Biochemist: How does a binder grip a patch made largely of proline, valine and leucine, with an aspartate and a lysine among them? The target is a bacterial stress-response A/B barrel domain-containing protein.

Its sequence: MQPVIRHIVLIKFRPELGPDEIAARLDAVVALKDRIDGIVAITTGANNSPERLEKGFRHGFVVDFADSAARDAYLPHPAHVDVGKSLVEAADGGLDGILVFDYEI

The starting minibinder: GLSPEEIMEEAISILERLADSGISDNEFLLAIFDLYDIVKRLARELRRRLGPEAISEEEVFRILSEFYRRARALFRRKAERNAQ

The predicted pose of the binder on its target:
């Protein structure tokens, strides 16, 4: 049995983006669960940690994949690429505003 | 006429030249997204002109996925060179 892959993405959105613009982008991520096979769950949210250690990354999402093959198929999927482009365009400093961390669970 | 594969190969050729041009990793990633959109638009235009029996929607998805996979491999190589 292959392990689930947890794909964590933290985003530092450009400061001029309003809450509705941020929500629209995170909603587009959530919608991928219905468009791409192999996604177990997607969650999104704004940072609410009281520790103030977010370093400007105030939003994020987590995608759990059934296995590494599902994650590897998701990344080049056209629906994901379109959402990914939108996120990079919205990120403060492009790639500098996006942090990605994957691990097995 | 130009096929979806030939469109993809031309876009990959452009990325190969850009990878050696001294642009930043951010600029290269943005170029990948720009060329992805161009490949998508041209492949869908070909589908409109030739019909779905000549170019299926599945073939368009396959070409786009293959383009993105190859483009990100170029990005990885470029980023590794910059880290050294």
């Amino acid at each position: 049995m292959q392990p689930v892959i947890r794909h964590i993405v933290l985003i530092k959105f450009r400061p001029e983006l309003g809450p509705d613009e941020i929500a629209a982008r995170l909603d587009a991520v959530v919608a991928l669960k219905d468009r791409i096979d192999g996604i177990v769950a997607i969650t999104t949210g704004a940072n609410n940690s009281p520790e103030r250690l977010e370093k400007g990354f105030r939003h994020g999402f987590v995608v759990d994949f059934a296995d590494s093959a599902a994650r590897d198929a998701y990344l080049p999927h056209p629906a994901h690429v379109d959402v990914g482009k939108s996120l990079v365009e919205a990120a403060d400093g492009g790639l500098d505003g996006i942090l990605v961390f994957d691990y097995e669970i | 006429g130009l096929s979806p594969e030939e469109i993809m190969e031309e876009a990959i050729s452009i990325l190969e030249r850009l990878a050696d041009s001294g642009i930043s990793d951010n600029e290269f990633l943005l170029a990948i997204f720009d060329l992805y959109d161009i490949v998508k638009r041209l492949a869908r235009e070909l589908r409109r002109r030739l019909g779905p029996e000549a170019i299926s929607e599945e073939e368009v998805f396959r070409i786009l996925s293959e383009f993105y996979r190859r483009a990100r491999a170029l990005f990885r190589r470029k980023a590794e060179r910059n880290a050294q």

Structural biologist: It has to cover nonpolar surface while accommodating both charges. All structures and outcomes here are computed predictions, judged at the interface, rather than measurements.

Biochemist: What happens with F33W+L64F?

Structural biologist: Binder Phe33 lies against target Val81, Gly84, Lys85 and Val88, while Leu64 grazes target Pro78. The mutant badly underperforms the starting design in silico and has no reliable placement. Tryptophan may be too bulky, but neither change is isolated.

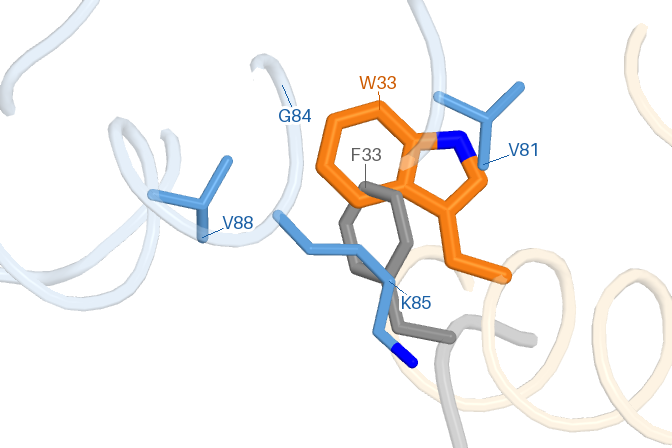
F33W beside target Val81, Gly84, Lys85 and Val88, with the old side chain gray, the new one orange and target residues blue. Throughout, dashed lines are the polar contacts of just the one model drawn; only those that persist from model to model count as bonds in the text.

Biochemist: And F33I+D37L?

Structural biologist: Alongside Phe33's packing, binder Asp37 forms a salt bridge with target Lys85. Replacing both is predicted to weaken binding greatly. No dependable complex emerges, perhaps because a broad ring and a charge pair disappear together.

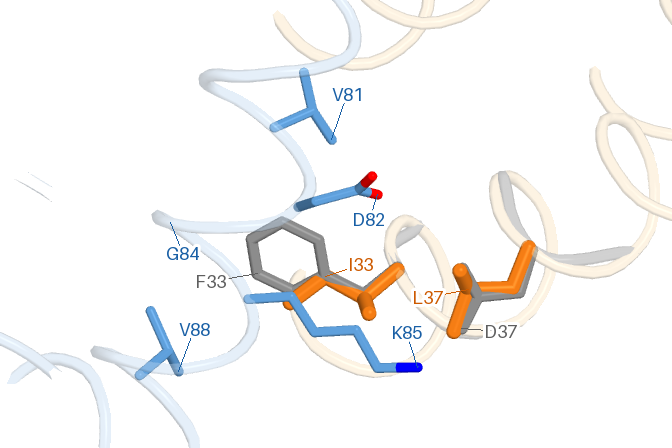
F33I+D37L laid onto the earlier pose, near target Val81, Asp82, Lys85 and Val88.

Biochemist: What about Y68W?

Structural biologist: Tyr68, on the binder's third helix, covers target Leu75, Pro76 and Val81. Predicted binding is about the same, so tyrosine stays. Tryptophan keeps those contacts and hydrogen-bonds to the target backbone at Leu75, as binder Tyr36 now does at Pro76, without evident benefit.

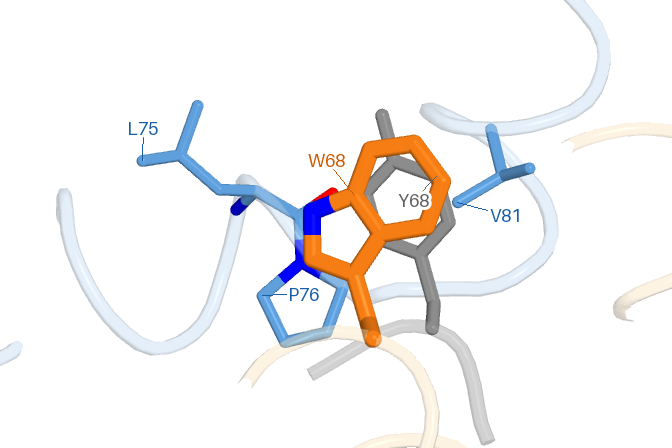
Y68W with target Leu75, Pro76 and Val81.

Biochemist: How does K40R fare?

Structural biologist: Lys40, on the binder's second helix, pairs with target Asp82. The change is expected to help and is carried forward. Arginine keeps the salt bridge, and its broad guanidinium group may meet the carboxylate more easily.

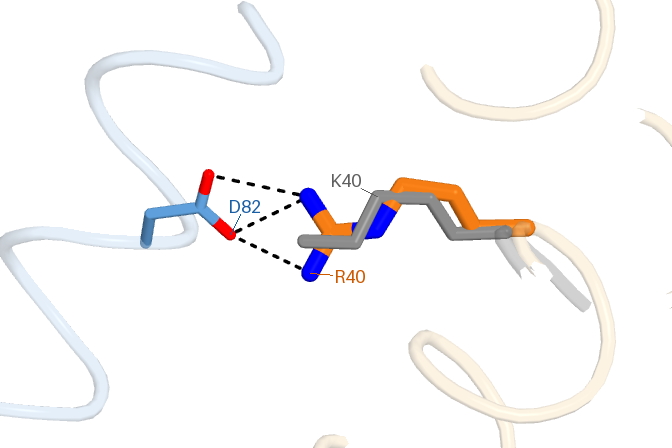
K40R with target Asp82.

Biochemist: Suppose we add D25N+S65T.

Structural biologist: Binder Asp25 brushes target Leu95, while Ser65 touches target Pro76 and hydrogen-bonds to its backbone. This mutant outperforms the best design so far in silico, and both changes stay. Asn25 remains peripheral, and Thr65 keeps the packing without the hydrogen bond. Either the added methyl or the removed charge could be responsible.

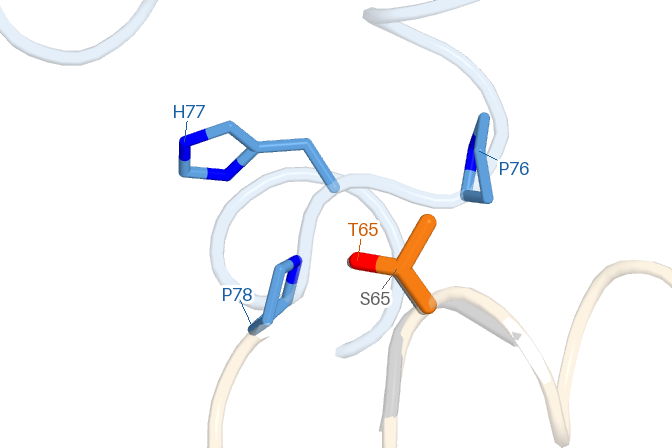
S65T near target Pro76, His77 and Pro78.

Biochemist: Then L29M+L46I?

Structural biologist: Binder Leu29 rests on target Val88 and Leu95, and Leu46 has no lasting contact. The pair is predicted to strengthen binding and is kept. The flexible Met29 touches only target Leu95, and Ile46 remains off the interface, so the contacts don't explain the gain.

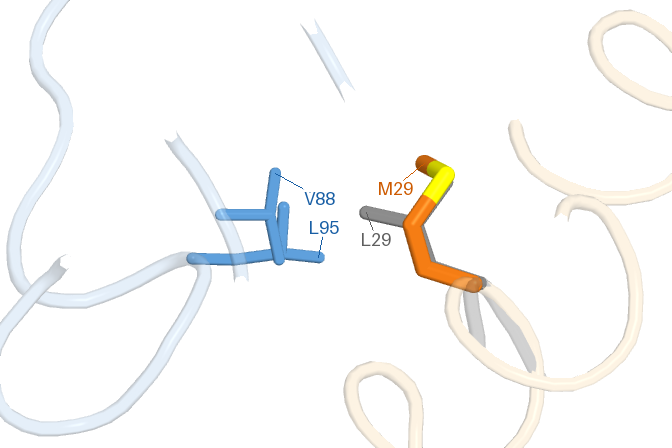
L29M with target Val88 and Leu95.

Biochemist: What does F61E do?

Structural biologist: Phe61, on the binder's third helix, leans on target His77 and Pro78. The change is expected to hurt and is set aside. Glutamate makes no persistent contact here, so lost ring packing is the likely cost.

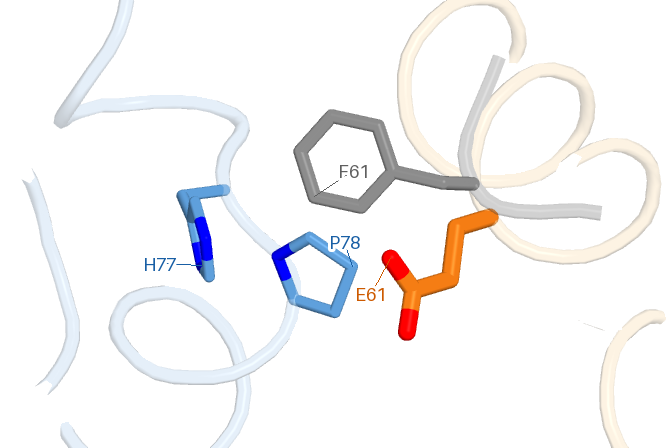
F61E with target His77 and Pro78.

Biochemist: And Y36G?

Structural biologist: Tyr36, on the binder's second helix, contacts target Pro78 and Val81. Glycine outperforms it in silico and is adopted. Gly36 makes no regular contact, but binder Tyr68 trades target Leu75 for Pro78, binder Arg72 picks up Leu75, and Phe33 loses target Gly84. Removing bulk may let the third helix settle differently.

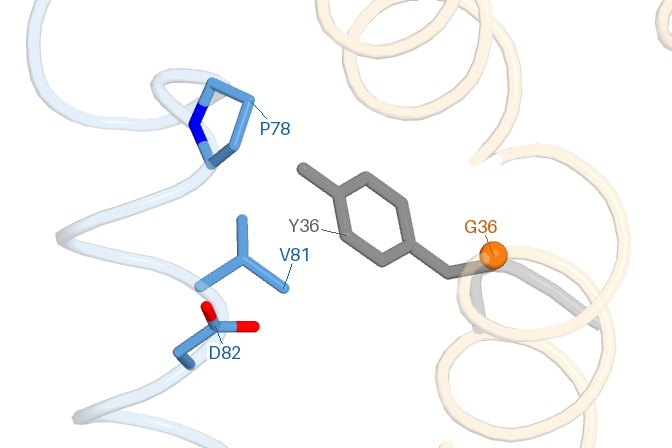
Y36G near target Pro78, Val81 and Asp82.

Biochemist: How about D37L+L64F+T65R?

Structural biologist: Binder Asp37 pairs with target Lys85 while lying near the like-charged Asp82. Leu64 and Thr65 touch target Pro78 and Pro76, respectively. Binding is predicted to weaken sharply. Phe64 spreads over target Pro76, Pro78 and Val81, and Arg65 retains Pro76, but Leu37 disengages, leaving Lys85 to binder Asp34. Binder Tyr68 and Arg72 lose their newly gained contacts. Crowding or the loss of Asp37 could be to blame.

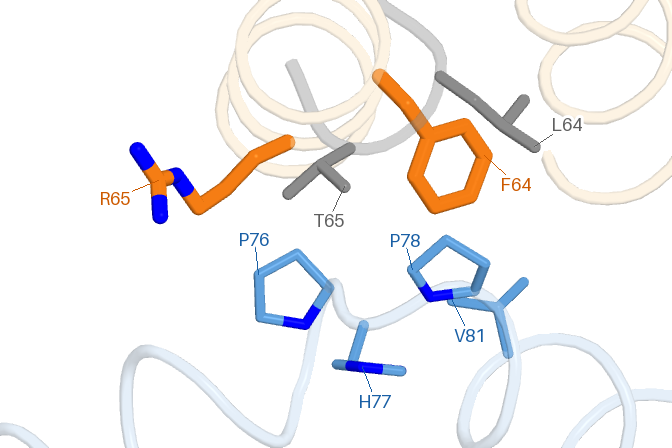
L64F+T65R with target Pro76, His77, Pro78 and Val81.

Biochemist: What comes of T65L+R72Y?

Structural biologist: Binder Thr65 and Arg72 both meet target Pro76, and Arg72 also reaches Leu75. The mutant underperforms in silico. Leu65 adds target Pro78, while Tyr72 holds only Leu75. Losing Pro76 from position 72 may matter, though leucine could also fit poorly.

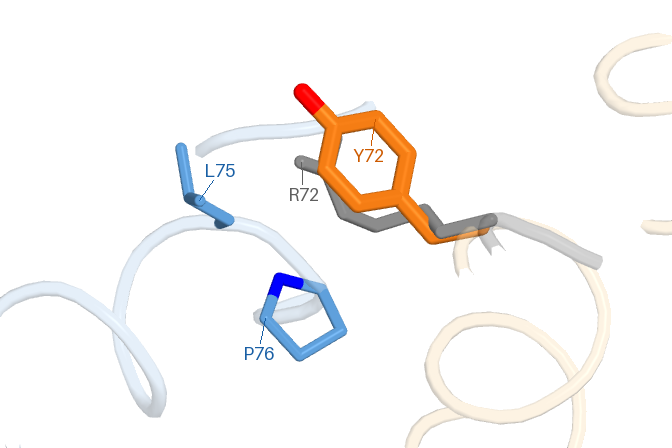
R72Y with target Leu75 and Pro76.

Biochemist: And N25Q+R72N?

Structural biologist: Binder Asn25 skims target Leu95, and Arg72 lies across target Leu75 and Pro76. Little difference is predicted, and neither change is kept. The longer Gln25 settles against Leu95 while the shorter Asn72 scarcely reaches its partners, so the effects may cancel.

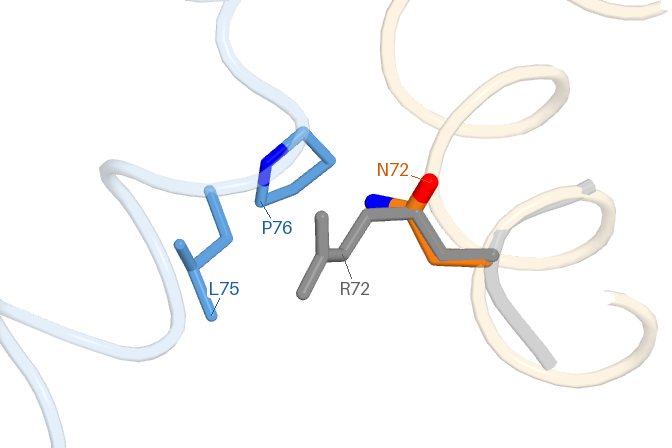
R72N with target Leu75 and Pro76.

Biochemist: What about F33W+L50E?

Structural biologist: Binder Phe33 now sits on target Val81, Lys85 and Val88, while Leu50 is off the interface. The pair is expected to hurt severely, and the binder cannot be placed with confidence. Both Trp33 mutants behave this way, suggesting limited room, though each carries another change.

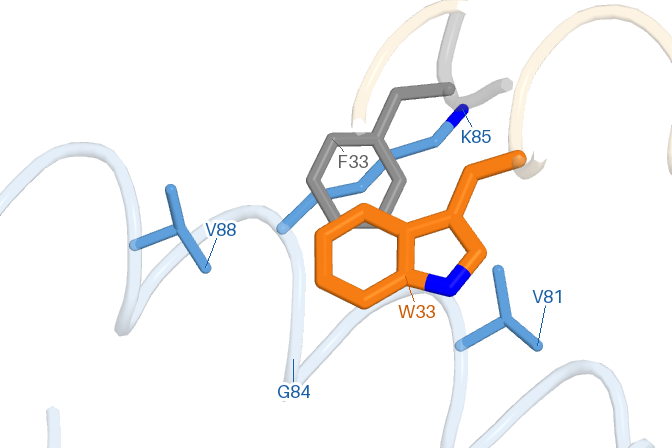
F33W near target Val81, Gly84, Lys85 and Val88.

Biochemist: And R47K?

Structural biologist: Arg47, on the binder's second helix, has no consistent target partner. The mutant performs similarly in silico, so arginine stays. Lysine finds no partner either and preserves the charge, which probably explains it.

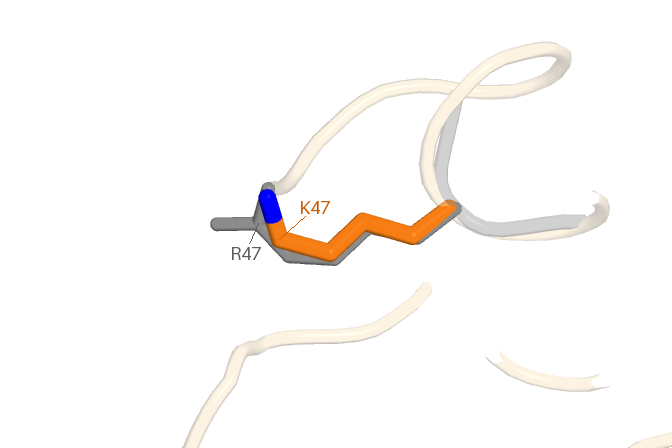
R47K, with no target residue near enough to draw.

Biochemist: How does R72K compare?

Structural biologist: Binder Arg72 contacts target Leu75 and Pro76. Predicted binding is essentially unchanged, and the change isn't kept. Lysine touches both, suggesting that either side chain's hydrocarbon stretch serves.

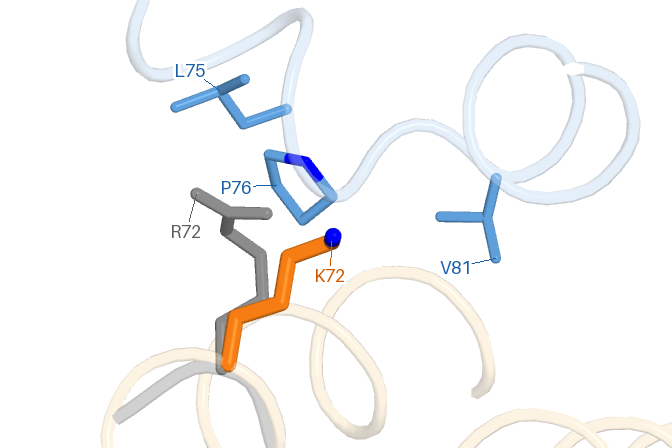
R72K near target Leu75, Pro76 and Val81.

Biochemist: What happens with I23L+F61E+R72F?

Structural biologist: Ile23 is in a binder loop without stable target contact. Phe61 touches target His77 and Pro78, and Arg72 target Leu75 and Pro76. Together the changes are predicted to strengthen binding, and all three are retained. Leu23 stays uninvolved, Glu61 touches Pro78, and Phe72 covers target Leu75, Pro76 and Val81. Since F61E alone underperforms, the new ring's nonpolar packing plausibly supplies the gain, but it isn't isolated.

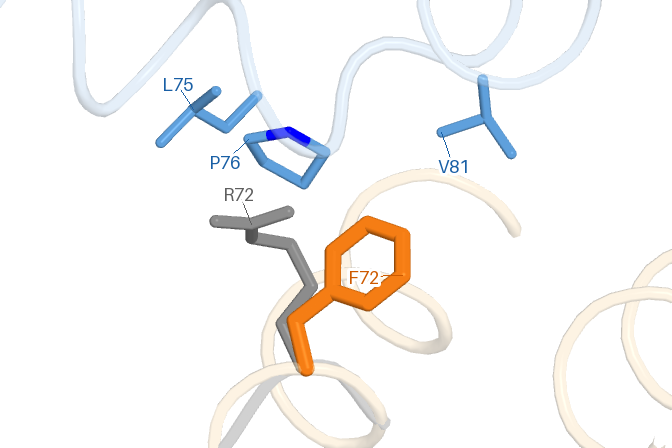
R72F with target Leu75, Pro76 and Val81.

Biochemist: Then N25L+R40K+R69A?

Structural biologist: Binder Asn25 grazes target Leu95, Arg40 pairs with target Asp82, and Arg69 touches target Pro76. The mutant roughly ties the best design so far in silico and isn't adopted. Each replacement preserves its predecessor's contact. Arginine's earlier advantage at 40 may be masked by the accompanying changes.

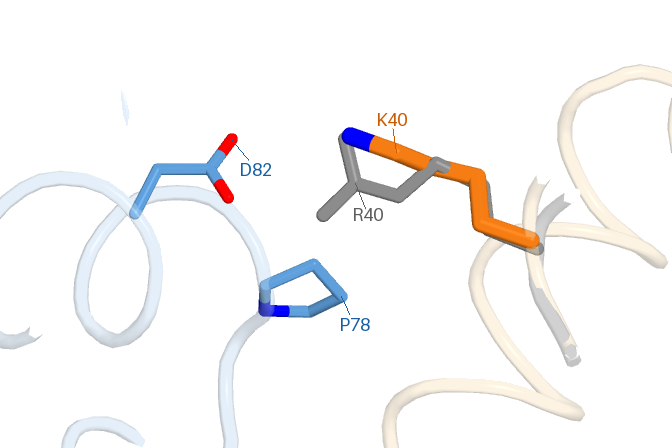
R40K near target Pro78 and Asp82.

Biochemist: And N25E+F72R?

Structural biologist: Binder Asn25 lies at the edge of target Leu95, and Phe72 spans target Leu75, Pro76 and Val81. The mutant underperforms by a wide margin in silico, with no trustworthy bound arrangement. The ring may matter more now that binder Phe61 is gone, or negative charge at 25 may be unfavorable.

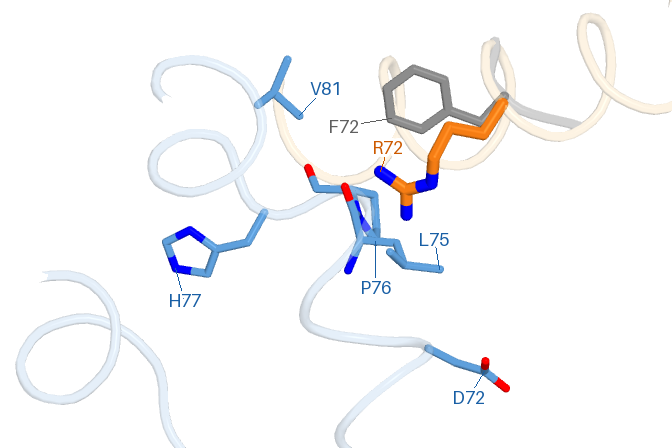
F72R laid onto the earlier pose, near target Asp72, Leu75, Pro76, His77 and Val81.

Biochemist: What about G22D+T65S+F72R?

Structural biologist: Gly22, in a binder loop, has no regular partner. Thr65 meets target Pro76, and Phe72 covers the same nonpolar patch. These changes are expected to hurt greatly. The binder shifts: Asp22 and Ser65 make no lasting contact, Arg72 reaches only target Val81, and Tyr68 loses target Pro78. Removing Phe72 is again a suspect, though the other changes may contribute.

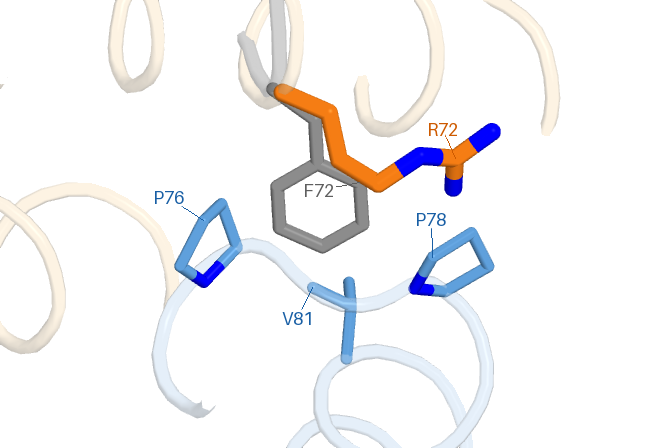
F72R with the old binder laid onto the new pose, near target Pro76, Pro78 and Val81.

Biochemist: Which design is best overall?

Structural biologist: The one carrying I23L+D25N+L29M+Y36G+K40R+L46I+F61E+S65T+R72F. It far outperforms the start in silico, with a confidently predicted interface.

Its sequence: GLSPEEIMEEAISILERLADSGLSNNEFMLAIFDLGDIVRRLAREIRRRLGPEAISEEEVERILTEFYRRAFALFRRKAERNAQ

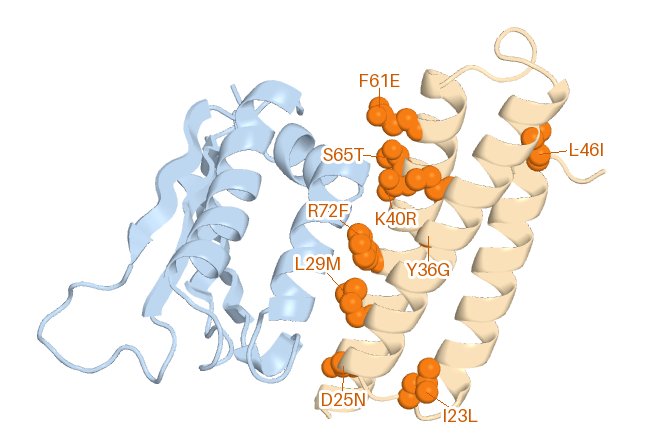
The final complex, with the target pale blue, the binder pale orange and side chains that differ from the start as orange spheres.

Biochemist: So what does this target want from a binder?

Structural biologist: The predictions favor nonpolar coverage with matched charges beside it. On the binder's second helix, Phe33 covers target Val81, Lys85 and Val88, while Asp37 and Arg40 pair with target Lys85 and Asp82. Binder Asn26 hydrogen-bonds to the target backbone at Gly93 and Leu95, and binder Met29 and Phe75 pack against that leucine.

Along the third helix, they favor Leu64 on target Pro78, Thr65 on target Pro76, and the rings of Tyr68 and Phe72 over target Pro76 and Val81, with glycine rather than tyrosine at binder position 36. They disfavor Glu61 on its own, and combinations that replace Phe33, trade Asp37 for leucine, put phenylalanine at 64 or return Phe72 to arginine.